# A nanobody against a Verrucomicrobiota ATP-binding protein

The starting design was a nanobody (VHH) for which modelling found no reliable way of sitting on its target, an ATP-binding protein from Verrucomicrobiota, or possibly one domain of it. Structures and binding outcomes here are all predictions, with no measured affinities behind them.

Target sequence: MAATAAYTIQGTLPELSRVAALMTSFLEEQETPPAAVFAANLALEEIVTNTIKYGLFPEVHPGISITVHALADQVELVIEDEAAAFDPFAMETPDTSIPLAERQVGGLGIHLIRNMLDTFSYERSGKRNIIRLTKRFS

Starting nanobody: EVQLVESGGGLVQAGGSLGLSCSASGLTFSNYNMGWYRQAPGKQREFVARIDIAGDTYYADTVKGRFTISRDNAKNTVYLQMNSLKPEDTAVYYCSSVNYGGTPYWGQGTLVTVSS

Here is the predicted structure of the unmutated complex.
């Protein structure tokens, strides 16, 4: 069985918290394994937090669209916005030339996504960023 | 080591023009959104202009039509052309770079003084 949930939020941290809870409830209703729910939440939190902090102008918070596909053998997460072009996956690893303390404070979230998700991609279509991620569980 | 080095600051009369540049090293330049911020004495650092990895440009309302940001990926350099300068443009101008999910990098700044 396949099920889909779709959300549109303002680009704010309270809205992210709200949609993360909604996504968790949706995935639990679909009996998605806890590890996949955790991976989806991690990816959602990291990507949207970075969009809010670094992809928006200071005075503009454009809407963020989140689509969650609960499939029999995977979860797919699609995140779209109209922020500045921002490819989270262009670097394959954290820059090890940066002091360890700075690496521990920032930049590790995308590294965790690469390790926990099975696929991840970025596309720029017109003025829209589109990020797709999957977590397989079979 | 990532380094951002601004140049081109100086004293200019109101109505004049000045070009700033920022050379980046220690990063894959084409993967970074580049920007300019400024800070006047006693004020918070404020956004001036940004150019993203797709080449789209963004400007603060206070500089639209007067300032132009551009980048040259072959030279790892971002530029800010400032025309029709006003005394209110007096500030230290900082180059910035941001990748997704990482710590932003900042230059040390270059002083622009616009005399009336």
């Amino acid at each position: 069985m396949a099920a889909t949930a779709a959300y549109t939020i303002q680009g704010t941290l309270p809205e992210l918290s709200r949609v993360a809870a909604l996504m968790t409830s949706f995935l639990e209703e679909q009996e998605t394994p806890p590890a996949a729910v955790f991976a989806a939440n991690l990816a959602l939190e990291e990507i949207v937090t970075n969009t809010i902090k670094y992809g928006l102008f200071p005075e503009v918070h454009p809407g963020i669209s989140i689509t969650v596909h609960a499939l029999a053998d995977q979860v797919e997460l699609v995140i779209e916005d109209e922020a500045a072009a921002f490819d989270p996956f262009a670097m394959e690893t954290p820059d090890t030339s940066i002091p360890l303390a700075e690496r521990q404070v920032g930049g590790l979230g995308i590294h965790l996504i690469r390790n926990m998700l099975d696929t991840f991609s970025y596309e720029r279509s017109g003025k829209r960023n589109i990020i797709r991620l999957t977590k397989r569980f079979s | 080591e990532v380094q951002l080095v601004e140049s081109g600051g100086g004293l200019v009369q109101a109505g004049g023009s000045l070009g700033l540049s920022c050379s980046a090293s220690g990063l894959t330049f084409s993967n970074y959104n580049m920007g300019w911020y400024r800070q006047a004495p006693g004020k918070q650092r404020e956004f001036v202009a940004r150019i993203d990895i797709a080449g789209d440009t963004y400007y603060a309302d206070t500089v639209k039509g007067r300032f132009t940001i551009s980048r040259d990926n072959a030279k790892n350099t971002v530029y800010l052309q400032m025309n029709s300068l006003k005394p209110e443009d007096t500030a230290v101008y900082y180059c910035s770079s941001v990748n997704y999910g990482g710590t932003p990098y900042w230059g040390q700044g270059t002083l622009v003084t616009v005399s009336s």

Numbering runs sequentially along each chain, without an antibody scheme. A script chose the replacements, applying them to the best design so far, called the parent. All replacements are in the nanobody.

## 1. Asn99Gly

Asn99Gly, in CDR3, left predicted affinity essentially unchanged. Removing the side chain gives the loop more freedom, but neither version settled into a credible complex. The starting design remained the parent.

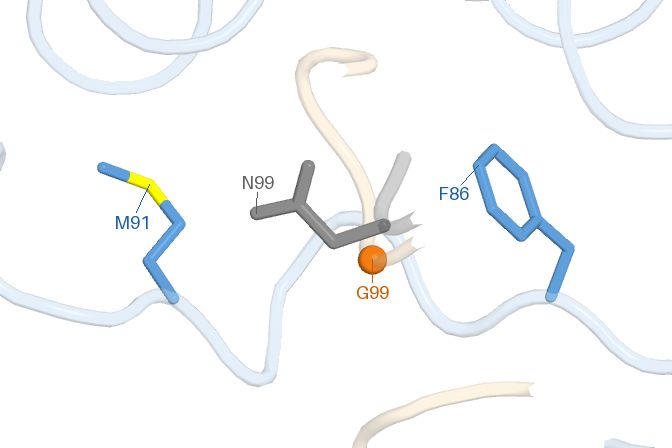
Asn99Gly beside target Phe86 and Met91, with the old side chain gray, the new one orange and target residues blue, as in all close-ups. These views use one predicted model apiece and draw its polar contacts as dashes; the text counts only contacts that most of the models share.

## 2. Arg50His/Asn99Gly/Gly102Phe

With Arg50His/Asn99Gly/Gly102Phe, predicted affinity rose, and this design became the parent. A defined pose emerged. His50 in CDR2 rested against target Phe57, while in CDR3 Gly99 grazed target Phe86 and Met91, and Phe102 lay against target Gln104, Gly106 and Gly107. Glycines expose flat backbone that a ring can cover. Gly99 had done little alone, but the contributions of the two new rings could not be separated.

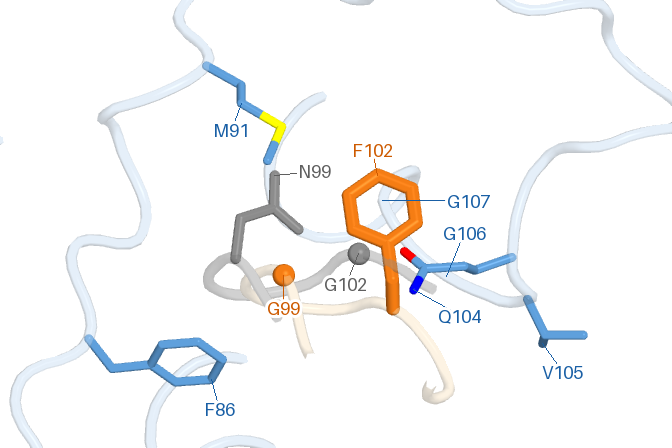
Gly102Phe and Asn99Gly with target Phe86, Met91 and Gln104 to Gly107.

## 3. Ile53Val/Tyr100His

The Ile53Val/Tyr100His design was predicted to bind much more weakly and was discarded. In the parent, Ile53 of CDR2 touched target Ala85 and Phe86. Tyr100 of CDR3 hydrogen-bonded to the backbone of target Ile47 and nestled among Ile47, Asn50, Phe86, Pro88 and Ile110. Both replacements offered less hydrophobic surface to this largely nonpolar region, which may explain why no reliable pose remained.

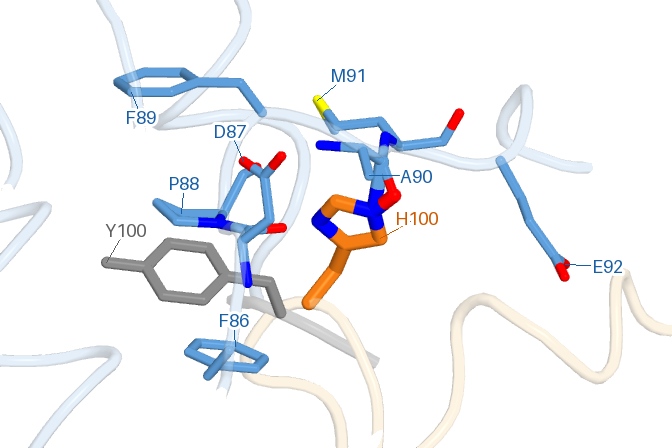
Tyr100His near the target stretch from Phe86 to Glu92.

## 4. Pro104Glu/Tyr105Ser

Predicted affinity rose with the CDR3 pair Pro104Glu/Tyr105Ser, and both were carried forward. Glu104 leaned on target Tyr54 as proline had, whereas Ser105 gave up the tyrosine's contact with target Gln104.

The pose shifted. Framework Lys64 gained a salt bridge to target Glu59, Tyr100 reached target Ala90, and Phe102 reached target Asn50. Nanobody Asp52 lost its salt bridge to target Arg124, and Tyr100 lost its hydrogen bond to target Ile47 and its contact with Asn50. The benefit plausibly came from this reseating, since neither new side chain added a partner.

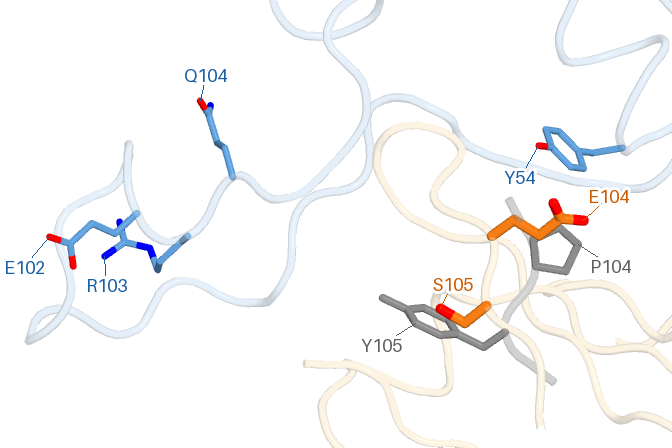
Pro104Glu and Tyr105Ser with target Tyr54, Glu102, Arg103 and Gln104.

## 5. Asp56Ser/Phe102Ser/Glu104Arg

Asp56Ser/Phe102Ser/Glu104Arg made predicted affinity fall sharply, and the parent was kept. Asp56 in CDR2 had formed salt bridges with target Arg124 and Lys127, and Phe102 had occupied a pocket lined by target Asn50, Tyr54, Phe86, Pro88 and Ile110. Serine could supply neither the charge nor the bulk, while Arg104 reversed the charge beside target Tyr54. Any of these could have contributed to the loss of a defined pose.

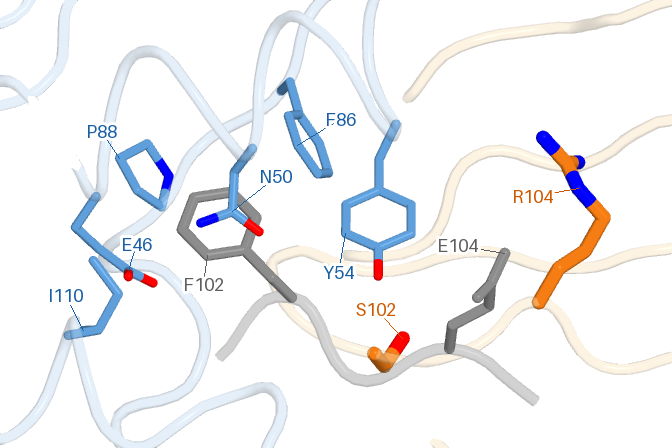
Phe102Ser and Glu104Arg with target Glu46, Asn50, Tyr54, Phe86, Pro88 and Ile110.

## 6. His50Met/Tyr58Ser/Glu104Tyr

For His50Met/Tyr58Ser/Glu104Tyr, the prediction was far weaker binding, so none was retained. His50 and Tyr58 of CDR2 had both met target Phe57, with Tyr58 also covering target Val60 and Ala84. Removing both rings probably undermined that patch, although the larger residue at 104, formerly against target Tyr54, may also have mattered. The complex could no longer be placed reliably.

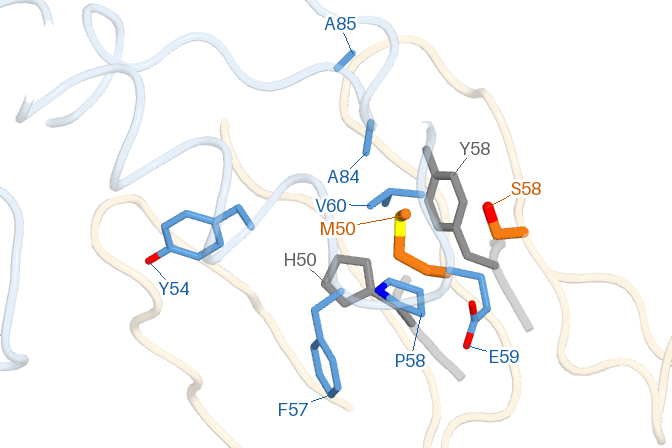
Tyr58Ser and His50Met with target Tyr54, Phe57, Val60, Ala84 and Ala85.

## 7. Asn31Ser/Asp52Pro/Tyr58Pro

Predicted affinity dropped steeply with Asn31Ser/Asp52Pro/Tyr58Pro, leaving the parent in place. Asn31 in CDR1 had hydrogen-bonded to the backbone of target Met91. Asp52 had lain against target Ala84 and Ala85, bonding to the latter's backbone. Proline lacks an amide hydrogen and restricts the chain, so two of them may have distorted CDR2, besides removing the Tyr58 ring from target Phe57. No convincing pose was found.

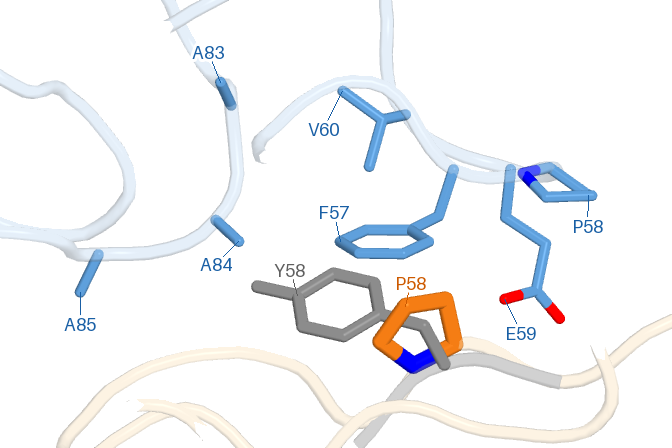
Tyr58Pro, laid onto the parent's pose, with target Phe57 to Val60 and Ala83 to Ala85.

## 8. Asn31Tyr/Asp56Gln

Asn31Tyr/Asp56Gln made little difference to predicted affinity and was not adopted. Tyr31 traded the hydrogen bond to target Met91 for packing against Ala90 and Met91. Neutral Gln56 lost the salt bridges to target Arg124 and Lys127 and found no lasting partner. Either those bridges were worth little, as is common for exposed ion pairs, or the new packing compensated.

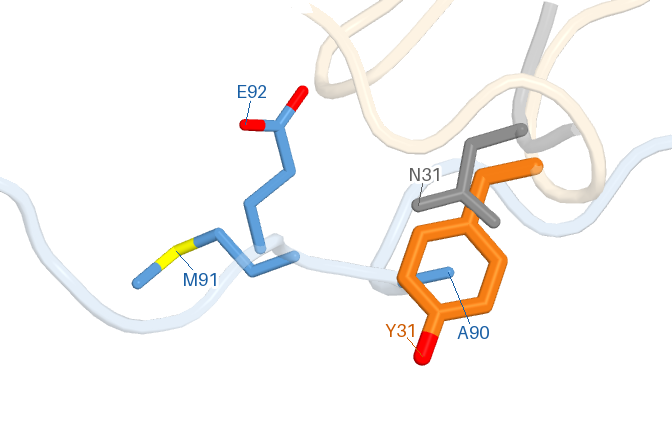
Asn31Tyr beside target Ala90, Met91 and Glu92.

## 9. Tyr58Arg/Tyr100Phe/Phe102Ser

Much weaker binding was predicted for Tyr58Arg/Tyr100Phe/Phe102Ser, and the parent stood. Arg58 kept only target Phe57 of the tyrosine's partners, and Ser102 merely brushed target Tyr54. In a shifted pose, residue 100 left target Phe89, Ala90, Met91 and Gln104 for Asn50, Phe86, Pro88 and Ile110, the pocket vacated by Phe102. One ring apparently could not serve both sites.

Nanobody Asp52 regained target Arg124, but framework Phe47 lost target Pro58, Val98 lost target Phe86, and the Lys64 salt bridge broke.

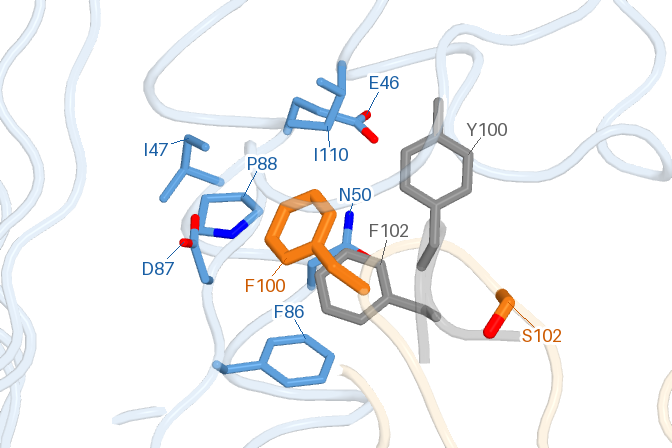
Tyr100Phe and Phe102Ser, with the parent laid onto the new pose, near target Asn50, Phe86, Pro88 and Ile110.

## 10. Gly99Asp

Gly99Asp alone caused a large fall in predicted affinity, and glycine was kept. Both residues only grazed target Phe86, so direct contact did not explain the result. Elsewhere, nanobody Tyr58, Lys64 and Val98 lost target Val60, Glu59 and Phe86, respectively. The loop may need a conformation that glycine adopts easily, or a carboxylate may be unwelcome so near a nonpolar surface.

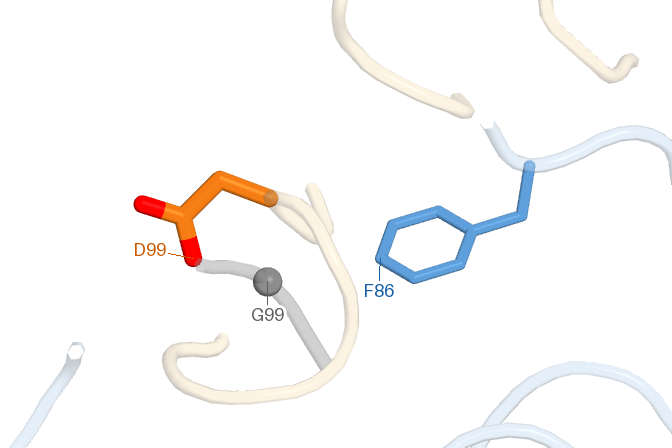
Gly99Asp next to target Phe86.

## 11. Tyr32Trp/His50Arg

The parent also survived Tyr32Trp/His50Arg, which was predicted to bind far more weakly. Trp32 in CDR1 lay against target Met91, where tyrosine had only skimmed Glu92, and Arg50 still touched target Phe57. The pose moved, however. Tyr100 slid from target Ala90 toward Asn50 and Phe86, Phe102 lost target Asn50, and Tyr58 lost target Val60, although Asp52 regained target Arg124. Either larger side chain might have displaced the nanobody.

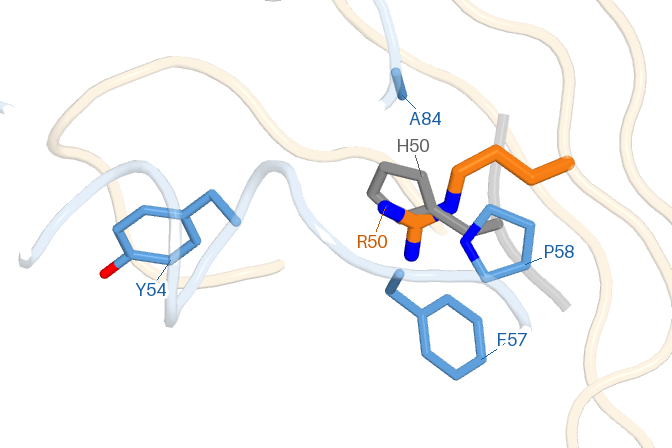
His50Arg with target Tyr54, Phe57, Pro58 and Ala84.

## 12. Phe102Tyr

The Phe102Tyr design was predicted to bind more tightly and became the parent. The ring kept the same target neighbours: Asn50, Tyr54, Phe86, Pro88 and Ile110. The new hydrogen bonds appeared in CDR1, where Thr28 engaged target Glu92 through both backbone and side chain. In this model, Tyr32 also bonded to Glu92, and Tyr100 to target Arg114. The added hydroxyl had no identified bonding partner, so it may have acted by subtly adjusting how the nanobody sat.

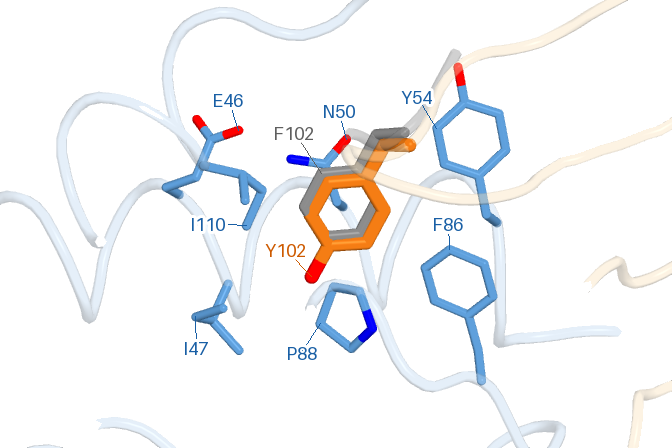
Phe102Tyr among target Glu46, Ile47, Asn50, Tyr54, Phe86, Pro88 and Ile110.

## 13. Tyr32Trp/Tyr102Phe

Predicted affinity fell with Tyr32Trp/Tyr102Phe, and both tyrosines were retained. Trp32 preserved a hydrogen bond to target Glu92 but no longer packed against it. Phe102 held the same pocket and additionally touched target Ile47. The decline agreed with the preference for tyrosine in design 12, though Trp32 may have shared responsibility.

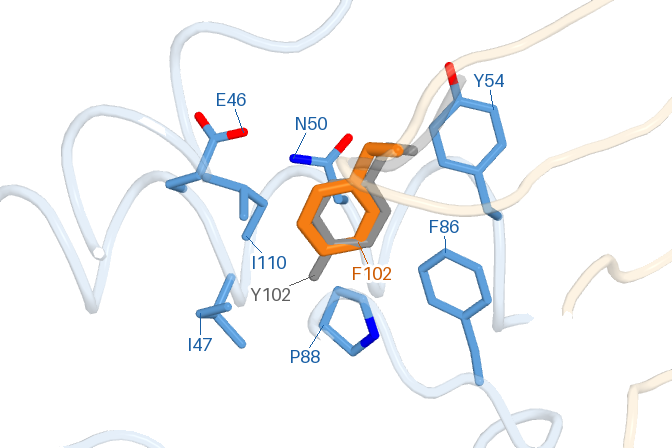
Tyr102Phe with target Ile47, Asn50, Tyr54, Phe86, Pro88 and Ile110.

## 14. Tyr100Phe/Tyr102Ser

Tyr100Phe/Tyr102Ser brought a steep fall in predicted affinity and was set aside. Tyr100 had spanned target Phe89, Ala90, Met91, Ile110 and His111 while bonding to Arg114, a bond phenylalanine cannot make. As in design 9, Phe100 moved into the pocket and Ser102 hardly reached target Tyr54.

In the altered pose, Ile53 met target Asp87 and the Gly101 backbone bonded to target Asn50, but Thr28 and Tyr32 lost their bonds to target Glu92. The recurrence suggested that the ring at 102 helped hold its neighbours in register.

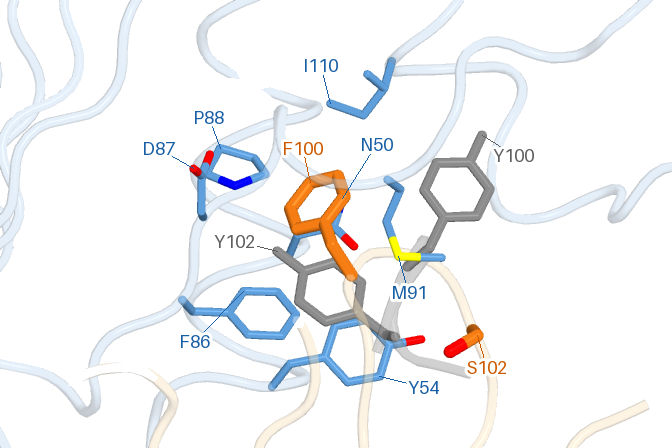
Tyr100Phe and Tyr102Ser, with the parent laid onto the new pose, near target Asn50, Tyr54, Phe86, Pro88 and Ile110.

## 15. Asn33Phe/Glu104Ala

With Asn33Phe/Glu104Ala, the nanobody was predicted to bind much more weakly, and the parent was unchanged. Asn33 in CDR1 had hydrogen-bonded to the backbone of target Ala85. Phenylalanine cannot replace that bond and may have crowded the site, while alanine shortened the side chain resting on target Tyr54. The pose became uncertain, and the two effects could not be disentangled.

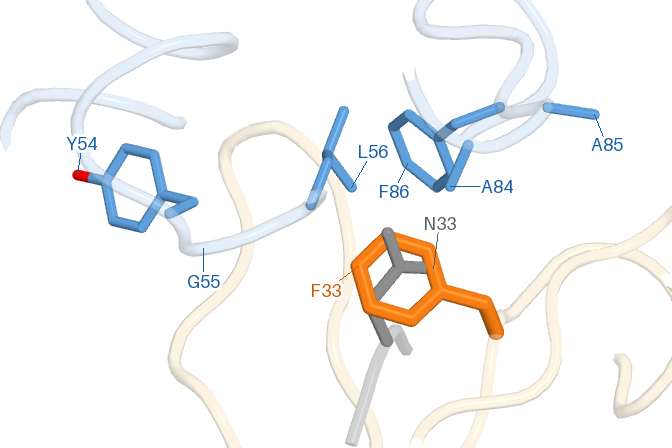
Asn33Phe with target Tyr54, Gly55, Leu56, Ala84, Ala85 and Phe86.

## 16. Tyr58Phe/Gly99Met/Tyr100Gly

Predicted affinity fell heavily for Tyr58Phe/Gly99Met/Tyr100Gly, which was dropped. Phe58 retained the ring that had covered target Phe57, Val60 and Ala84, making it the mildest change. Met99 added bulk near target Phe86, and Gly100 removed both broad packing and the bond to target Arg114. The CDR3 replacements were thus the likelier reasons that no dependable pose emerged.

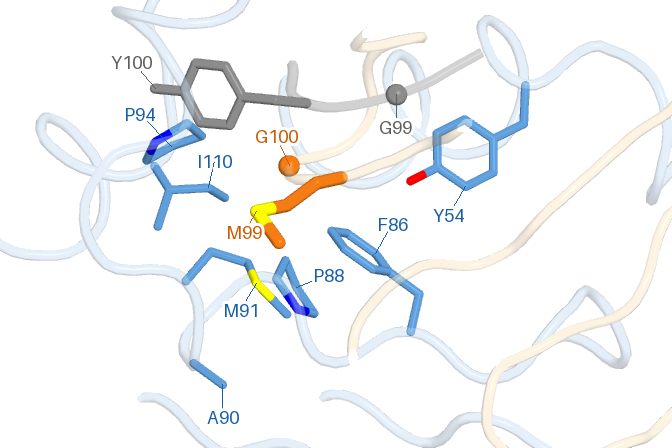
Tyr100Gly and Gly99Met with target Phe86, Pro88, Ala90, Met91 and Ile110.

## 17. Tyr59Ile/Tyr100Lys/Tyr102Arg

Tyr59Ile/Tyr100Lys/Tyr102Arg was likewise predicted to bind far more weakly, and the parent remained. Tyr59 in CDR2 had made only glancing contact with target Pro58. The other replacements put flexible cations where rings had met largely nonpolar surfaces, with residue 100 also near target Arg114. Poor shape matching and the cost of burying charge could explain the lack of a settled pose.

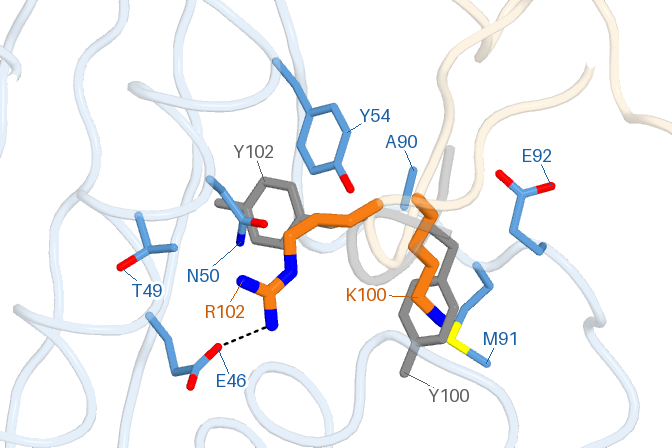
Tyr100Lys and Tyr102Arg with target Glu46, Asn50, Tyr54, Ala90, Met91 and Glu92.

## 18. His50Arg/Gly101Leu/Tyr102Gly

His50Arg/Gly101Leu/Tyr102Gly produced a large fall in predicted affinity and was not kept. Gly101 had made backbone-to-backbone hydrogen bonds with target Pro88 and Gly107, a close approach probably helped by having no side chain. In a shifted pose, Leu101 instead met target Thr49 and bonded through its backbone to Asn50, while Gly102 only skirted target Asn50, Lys53 and Tyr54.

Arg50 kept target Phe57 and added a bond to the Tyr54 backbone, and Tyr32 reached target Met91. Against these gains, Tyr58 lost target Phe57 and Val60, and the Lys64 salt bridge disappeared.

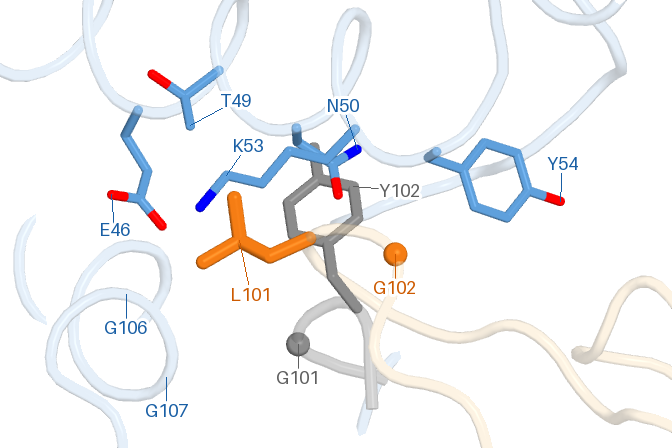
Tyr102Gly and Gly101Leu, with the parent laid onto the new pose, near target Thr49, Asn50, Lys53, Tyr54 and Gly107.

## What the target wants from a binder

Design 12 was the best overall, carrying Arg50His/Asn99Gly/Gly102Tyr/Pro104Glu/Tyr105Ser. It was predicted to bind far more tightly than the start, with moderate confidence in the modelled interface.

Final nanobody: EVQLVESGGGLVQAGGSLGLSCSASGLTFSNYNMGWYRQAPGKQREFVAHIDIAGDTYYADTVKGRFTISRDNAKNTVYLQMNSLKPEDTAVYYCSSVGYGYTESWGQGTLVTVSS

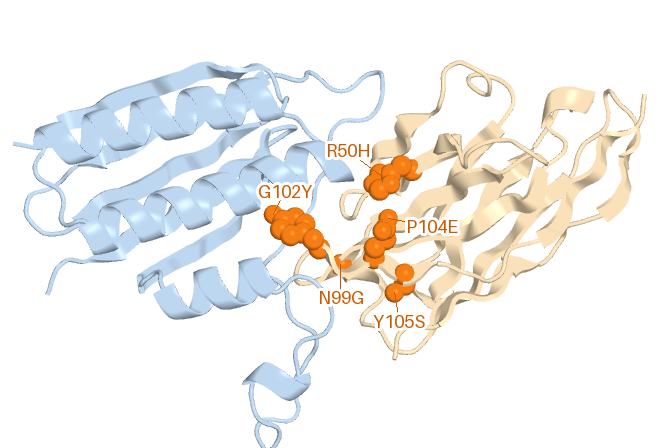
The final complex, with the target pale blue, the nanobody pale orange and side chains that differ from the start as orange spheres.

The predictions favored a CDR3 of alternating glycines and rings. Position 102 preferred tyrosine to phenylalanine in the pocket of target Asn50, Tyr54, Phe86, Pro88 and Ile110. Tyr100 covered target Phe89 to Met91 and offered a hydroxyl to Arg114. Gly99 fared much better than aspartate, and Gly101 lay backbone to backbone with the target. Only the preferences at 99 and 102 were tested by single replacements.

Around this core, the favored model placed nanobody Phe47, His50 and Tyr58 against target Phe57, Ile53 and Val98 against target Phe86, and Glu104 against target Tyr54. Small polar residues at 33 and 52 bonded to the backbone of target Ala85, while Thr28 and Tyr32 bonded to target Glu92. Salt bridges from Asp56 and Lys64 completed the interface, though Asp56 could be exchanged alongside Asn31Tyr with little predicted cost.

The predictions disfavored designs with small or charged residues at 100 or 102, side chains added at 99 or 101 once the pose had formed, prolines in CDR2, or no ring at 58.